Mutating a minibinder against L-threonylcarbamoyladenylate synthase

An arginine stood out at one end of the site on the target, L-threonylcarbamoyladenylate synthase from Chloroflexota, next to a largely nonpolar helix face. The binder had 93 residues. All structures and binding effects here were computed, not measured, and may be mistaken.

Target: MDTETILFAAPRAMPVALALLASAQVIAAPTDTVYGVMCSYDSPTAIEHIYEAKNRPPHKALPVLIADTEQLSLLTAGQLPAQAARLVERFWPGALTVVVPARPELPAALTAGQPSIAVRMPDHERLRSLIRQAGPLAATSANLSGKPDPRTAAEVAEQLAGRIPLILADDEESDRRKVAIASTIVDLTTIPPAILRAGPLEHAVRALLEAA

Starting binder: MSRRRRRRLRRRAERVIREARRVFRRHGIEVDESPSSSTLVIRLADLYIILESRTDSRERRKIKRLFRGFPSVQEFEREEARARRRRRRRRAA

Backbone model:
Amino acid sequence: MDTETILFAAPRAMPVALALLASAQVIAAPTDTVYGVMCSYDSPTAIEHIYEAKNRPPHKALPVLIADTEQLSLLTAGQLPAQAARLVERFWPGALTVVVPARPELPAALTAGQPSIAVRMPDHERLRSLIRQAGPLAATSANLSGKPDPRTAAEVAEQLAGRIPLILADDEESDRRKVAIASTIVDLTTIPPAILRAGPLEHAVRALLEAA
Amino acid sequence: MSRRRRRRLRRRAERVIREARRVFRRHGIEVDESPSSSTLVIRLADLYIILESRTDSRERRKIKRLFRGFPSVQEFEREEARARRRRRRRRAA
């Protein structure tokens, strides 16, 4: 298939991306960390395409990106406990990923049969604008399995051109400002919450959890 | 997948492609004989943008509904690709 690269700031980028996502297609887009491959969270067909495009084993769950905390209700039931709510209020949008109980109606392809799901609100306003319109996006790094994580649209194209229809691109200045460090992961399914991955927010998260 | 289920999937995919081609014909847009579903979606999205600037809300709504049919086209394309790979592996073995 042909792969088109469109600057994310270009007027046609949003309508084209929305149409592809609504059509169960996979796109690549920038985040605040690395470029991701993404699809609608509730499309098993598109989720399978992510695994195929990356040569990734389908037994691994995909994290989900959200634009607003209201979208969390699509992924998990109930309200966050007060401590968890303080974490997301302080650190979202940003390099915090939280693990929450998964709603049972979520596709098995998304959760890989696990009872929980990882969720993040990326610090990327244009991506959040897309997510606000498209709904939550299943996402993973936009690389072939075993290859380096891409920080530019050119690096995505080197690995995934011909495998996906669209690459949304940031400009060079925006790419240079990206923090290419894996997020801090906090498991909110346990009492007390547990840090599963240190990441850039570890100390701040730990201080917040301990002050309660 | 069952033979009956595959036939229903094919018929749905073919209807969506026919509807997309009718939209393109109405607007004088030429389309390759066998375009991929992603190509059709991108071309329809570009037409949707053009029609927004012309305030043609009725045709834009038709195109927006048409996007909802494309998951079936993609599913059919993937099933055809899997069948083609299986045939090649059998010949190579």
């Amino acid at each position: 298939m042909d792969t088109e690269t469109i600057l994310f700031a270009a007027p046609r980028a949003m309508p084209v991306a929305l149409a592809l996502l609504a059509s169960a297609q996979v796109i690549a887009a920038p985040t605040d960390t690395v470029y991701g491959v993404m699809c609608s969270y509730d499309s098993p067909t598109a989720i399978e395409h992510i695994y195929e495009a990356k040569n990734r084993p389908p037994h691994k769950a995909l994290p989900v990106l959200i634009a607003d905390t209201e979208q969390l209700s699509l992924l998990t039931a109930g309200q966050l406990p007060a401590q968890a709510a303080r974490l997301v209020e302080r650190f979202w949008p940003g390099a915090l990923t939280v693990v929450v109980p998964a709603r049972p109606e979520l596709p098995a392809a998304l959760t890989a049969g696990q009872p929980s799901i990882a969720v993040r609100m990326p610090d990327h306003e244009r991506l959040r604008s897309l997510i606000r319109q498209a709904g939550p996006l299943a996402a993973t790094s936009a690389n072939l399995s075993g290859k380096p994580d891409p920080r530019t649209a050119a690096e995505v194209a080197e690995q995934l051109a011909g495998r996906i229809p669209l690459i949304l691109a940031d400009d060079e200045e925006s790419d240079r400002r990206k923090v290419a460090i894996a997020s801090t992961i906090v498991d909110l399914t346990t009492i007390p919450p547990a840090i599963l991955r240190a990441g850039p927010l570890e100390h701040a998260v730990r201080a917040l959890l301990e002050a309660a | 997948m069952s033979r009956r289920r595959r036939r229903r999937l094919r018929r749905r995919a073919e209807r969506v492609i026919r509807e997309a081609r009718r939209v393109f014909r109405r607007h004088g847009i030429e389309v390759d004989e066998s375009p991929s579903s992603s190509t059709l979606v991108i071309r329809l999205a570009d037409l949707y943008i053009i029609l927004e600037s012309r305030t043609d809300s009725r045709e834009r709504r038709k195109i927006k509904r048409l996007f909802r049919g494309f998951p079936s086209v993609q599913e059919f394309e993937r099933e055809e690709a899997r069948a083609r790979r299986r045939r090649r592996r059998r010949r190579a073995a």

That arginine, target R12, formed a salt bridge with binder D46. The binder's second helix lay along target P15, V16, A19, L20 and S23, while its third reached target E48 and E52. Each mutant was made from the parent, the best design so far.

Changing R to P at position 68 and R to L at 78 was a large step backward in predicted binding. No reliable pose emerged. Binder R68 had made no steady contact, but R78 had paired with target E48 and E52. Proline may have disrupted the third helix, though the two effects could not be separated.

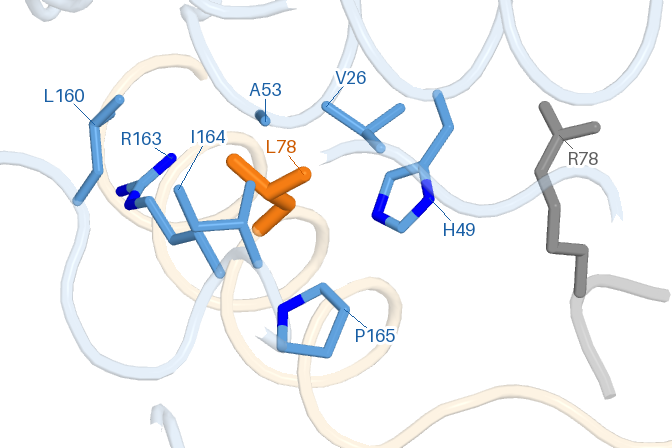
R to L at 78, overlaid on the parent's pose near target H49 and A53, with the old side chain gray, the new orange and target residues blue. Each close-up shows one of several predicted models, with close polar atoms joined by dashes; the text counts only contacts that most of the models share.

Introducing I to V at position 42 and F to V at 67 improved predicted binding. Binder V42 touched target V16 as well as L20. V67 kept target A19 and added A22, but gave up the backbone hydrogen bond to S23. Three polar contacts elsewhere also disappeared, so closer nonpolar packing may have outweighed them. This became the parent.

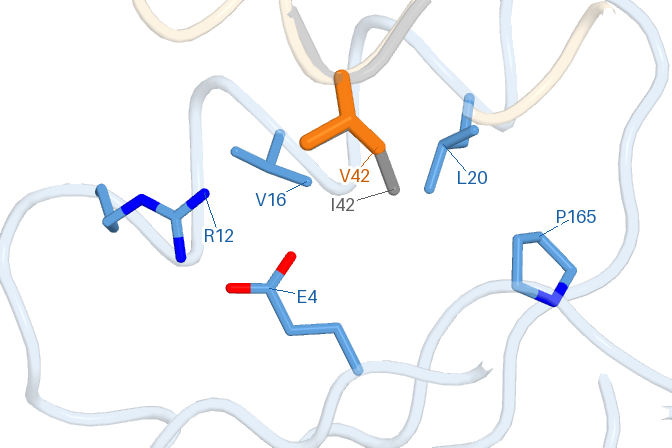
I to V at 42, with target V16 and L20.

After I to W at position 49 and R to N at 78, computed binding was reduced. Binder I49 had packed against target R12 and P15, whereas the bulky tryptophan met only P15. Asparagine kept a hydrogen bond to target H49 but lost both salt bridges. Either loss could have mattered, and the parent stayed.

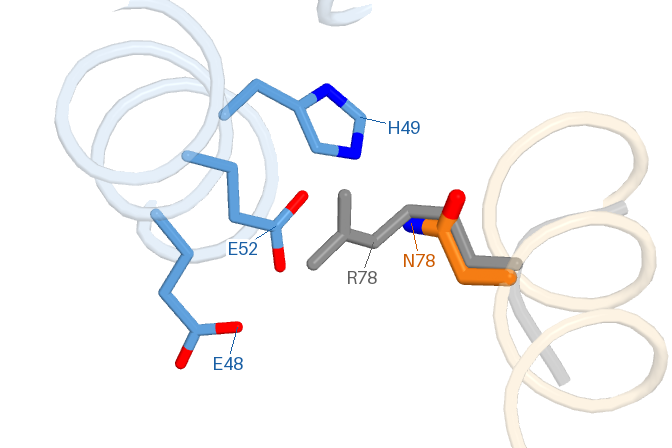
R to N at 78, with target E48, H49 and E52.

V to I at position 67 with R to Y at 78 appeared to leave predicted binding about the same. Binder I67 touched target A19 but not A22. Tyrosine replaced the salt bridges with packing on target E48 and H49, suggesting that position 78 could do without a charge. Neither mutation was kept.

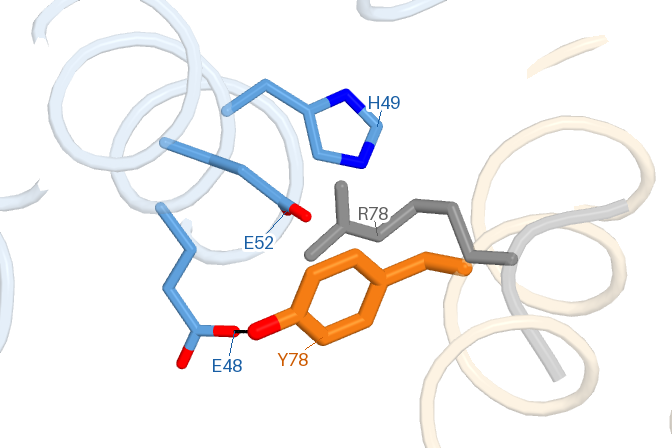
R to Y at 78, with target E48, H49 and E52.

Against the parent, the mutant with T to Q at position 39 and V to G at 41 lost heavily on predicted affinity. It had no dependable pose. Binder T39 had lacked steady contacts, while V41 had sat against target A19, L20 and S23. Glycine probably emptied that central spot and loosened the helix.

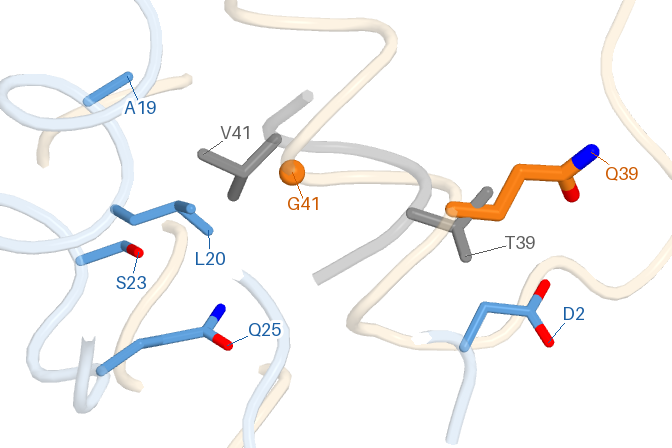
V to G at 41 and T to Q at 39, overlaid on the parent's pose near target A19, L20 and S23.

I read A to K at position 45 with R to I at 78 as a large loss for predicted binding. The mutant could not be placed with confidence. Binder A45 had rested on target V16, perhaps leaving no room for a long, charged lysine. Isoleucine also removed the charge that had paired with target E48 and E52.

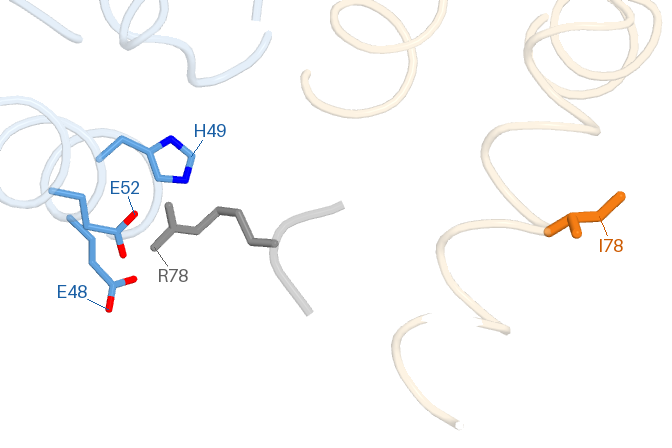
R to I at 78, overlaid on the parent's pose near target E48, H49 and E52.

In modelled binding, A to E at position 45 with R to L at 82 fell far behind the parent. Again the pose was uncertain. Binder R82 had only grazed target E48 and E52, making position 45 the likelier cause. Both charges had now fared poorly there, consistent with a tight, nonpolar spot against target V16.

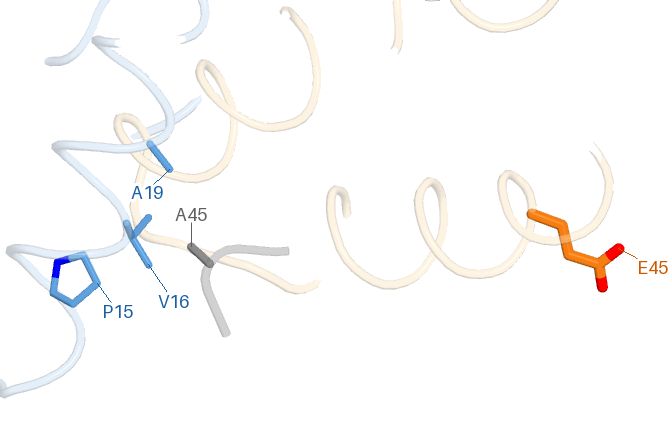
A to E at 45, overlaid on the parent's pose near target P15, V16 and A19.

Putting in S to L at position 37 and F to Y at 70 brought a steep decline in predicted binding. No convincing pose remained. Binder S37 and F70 had only brushed target Q25 and S23, respectively, so their contacts did not explain the drop.

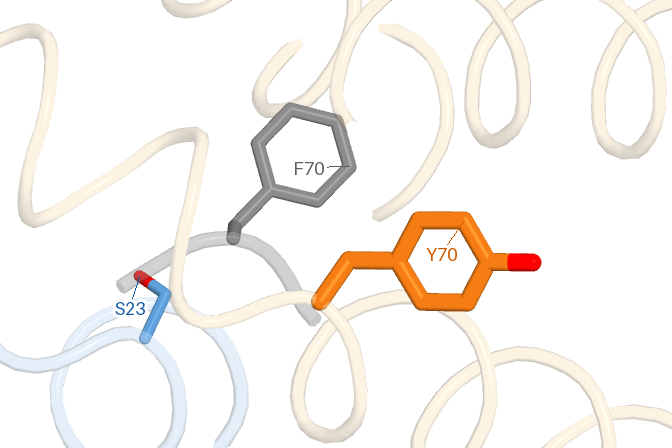
F to Y at 70, overlaid on the parent's pose near target S23.

Following V to I at position 67 and A to K at 81, predicted binding improved. Binder I67 again touched only target A19, K81 found no steady partner, and Q74 and R78 stopped packing on target H49. The contacts offered no clear reason for the gain, although lysine added positive charge to the helix facing the target's glutamates. This became the parent.

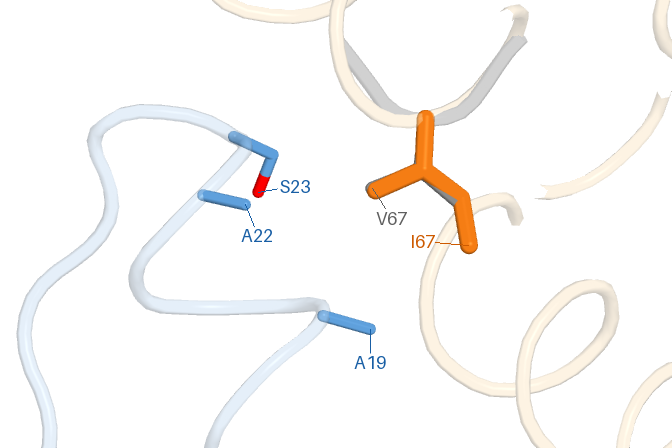
V to I at 67, with target A19, A22 and S23.

S to L at position 38 with V to Y at 41 appeared to impair modelled binding severely. No trustworthy pose was found. Binder S38 had fitted against target P165, and V41 against A19, L20 and S23. Both replacements were larger and may have held the helices apart.

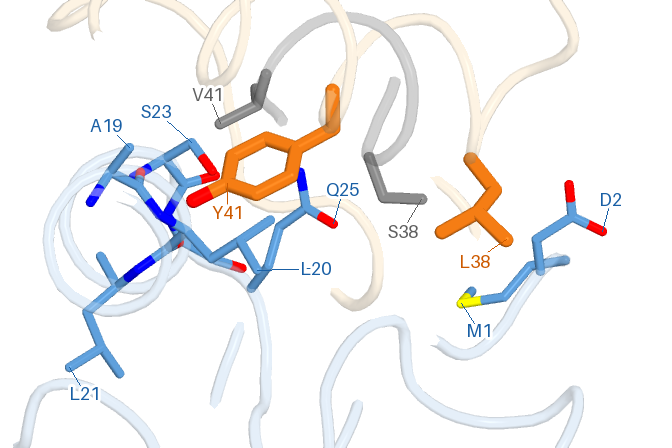
V to Y at 41 and S to L at 38, overlaid on the parent's pose near target A19, L20 and S23.

Compared with the parent, the mutant with V to L at position 42 and R to S at 82 lost on computed affinity. Leucine kept target V16 but missed L20, perhaps because it branches farther from the backbone than valine. Serine dropped a salt bridge to target E48. The parent was retained.

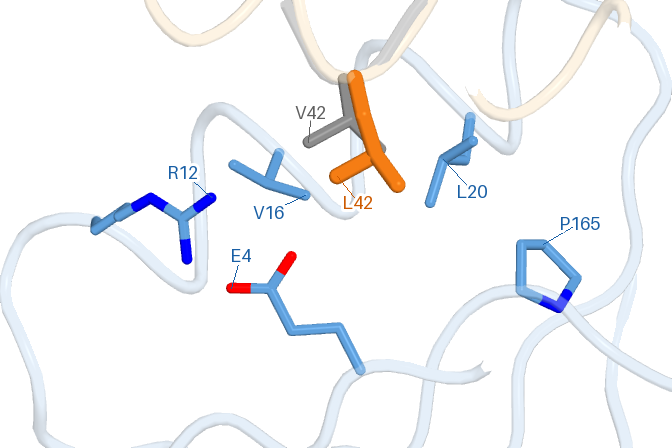
V to L at 42, with target V16 and L20.

To my eye, F to W at position 70 with R to P at 78 was a major loss for predicted binding. The mutant had no settled pose. Binder F70 had packed on target S23, and R78 had paired with E48 and E52. The larger ring may have crowded the interface, and proline may have broken the helix.

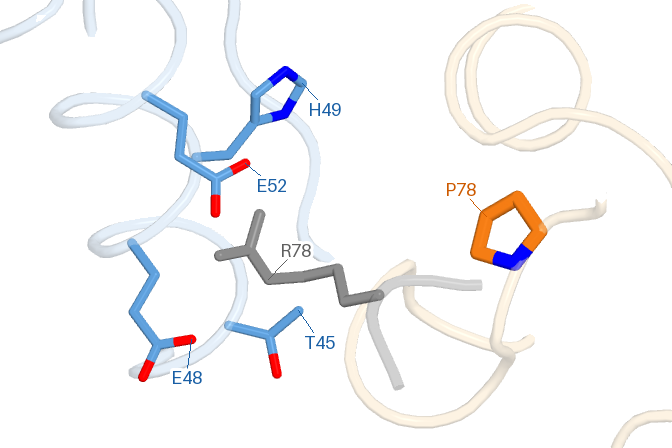
R to P at 78, overlaid on the parent's pose near target T45, E48, H49 and E52.

For predicted binding, V to I at position 42 with P to G at 71 was an improvement over the parent. Binder I42 kept target V16 and L20. G71 only skimmed target S23 and A24, where proline had packed, and F70 left S23. Meanwhile, binder R78 gained packing on target T45, and K81 formed a salt bridge with E52. Removing proline may have let the third helix settle differently, though neither mutation was tested alone. Both were carried forward.

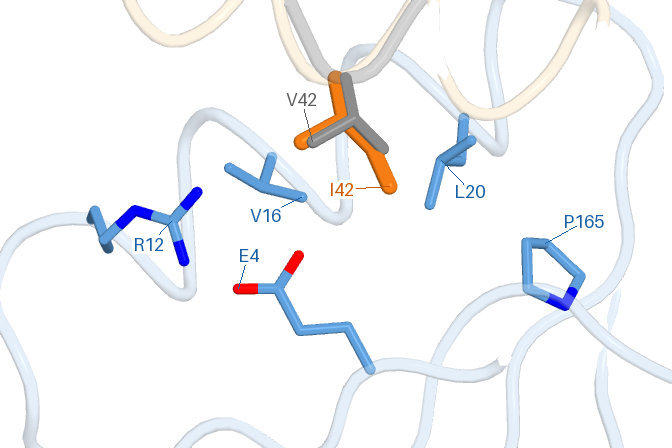
V to I at 42, with target V16 and L20.

Making S to G at position 38 and R to L at 78 produced a sharp decline in computed binding. The pose shifted. Position 38 lost target P165, position 78 lost T45 and E48, and the salt bridges from binder K81 and R82 vanished.

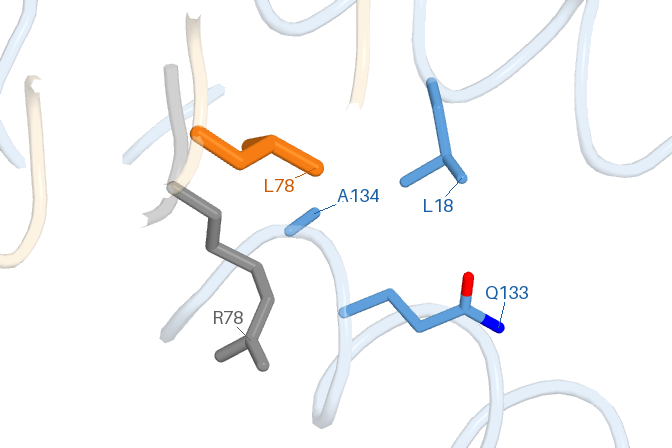
R to L at 78, with the parent laid onto the mutant's pose near target L18, Q133 and A134.

With E to S at position 77 and R to L at 78, predicted binding was essentially unchanged. Position 77 had no steady contact before or after. Leucine lost the salt bridge but packed on target T45, E48 and H49, and binder S37 gained a hydrogen bond to Q25. Leucine was thus tolerated here, pointing to glycine at 38 as the likelier trouble in the previous mutant. The parent stayed.

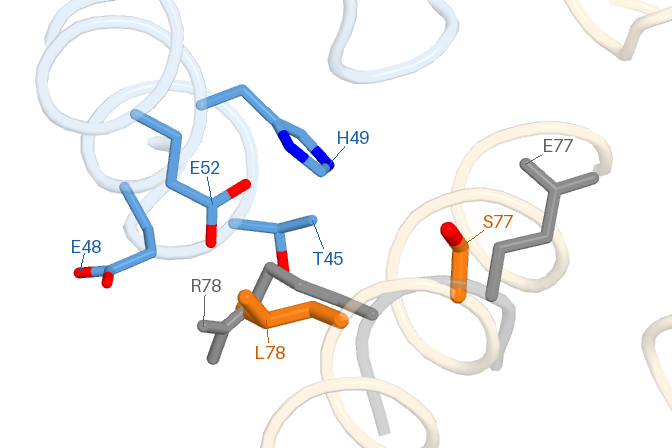
R to L at 78 and E to S at 77, with target T45, E48, H49 and E52.

The best design carried F to I at 67, P to G at 71 and A to K at 81, with position 42 back at isoleucine. It had a confidently modelled interface and was predicted to bind far better than the start.

Final binder: MSRRRRRRLRRRAERVIREARRVFRRHGIEVDESPSSSTLVIRLADLYIILESRTDSRERRKIKRLIRGFGSVQEFEREEKRARRRRRRRRAA

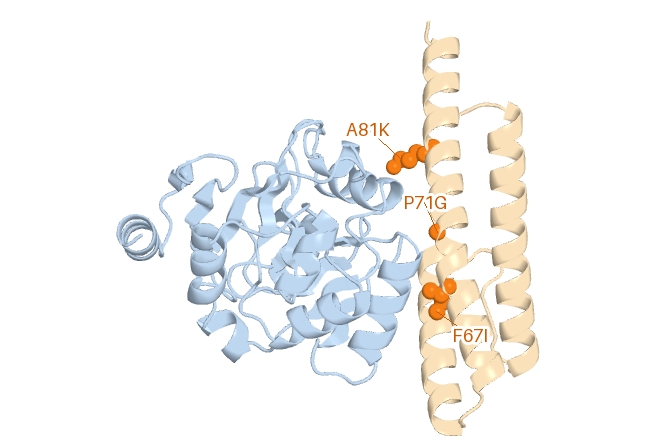
The final complex, with the target pale blue, the binder pale orange and side chains differing from the start as orange spheres.

The predictions, all drawn from paired mutations, favored compact binder side chains along the target's nonpolar helix: valine at 41 against A19, L20 and S23, isoleucine or valine at 42 against V16 and L20, alanine at 45 against V16, and isoleucine at 49 and 67 against P15 and A19, respectively. Binder S38 against target P165 and D46 paired with target R12 flanked this core. Near target E48 and E52, the favored design placed basic residues at 78, 81 and 82, although tyrosine or leucine could serve at 78. The predictions argued against charge at 45, glycine or extra bulk at 38 and 41, larger rings at 49 and 70, and new prolines in the third helix.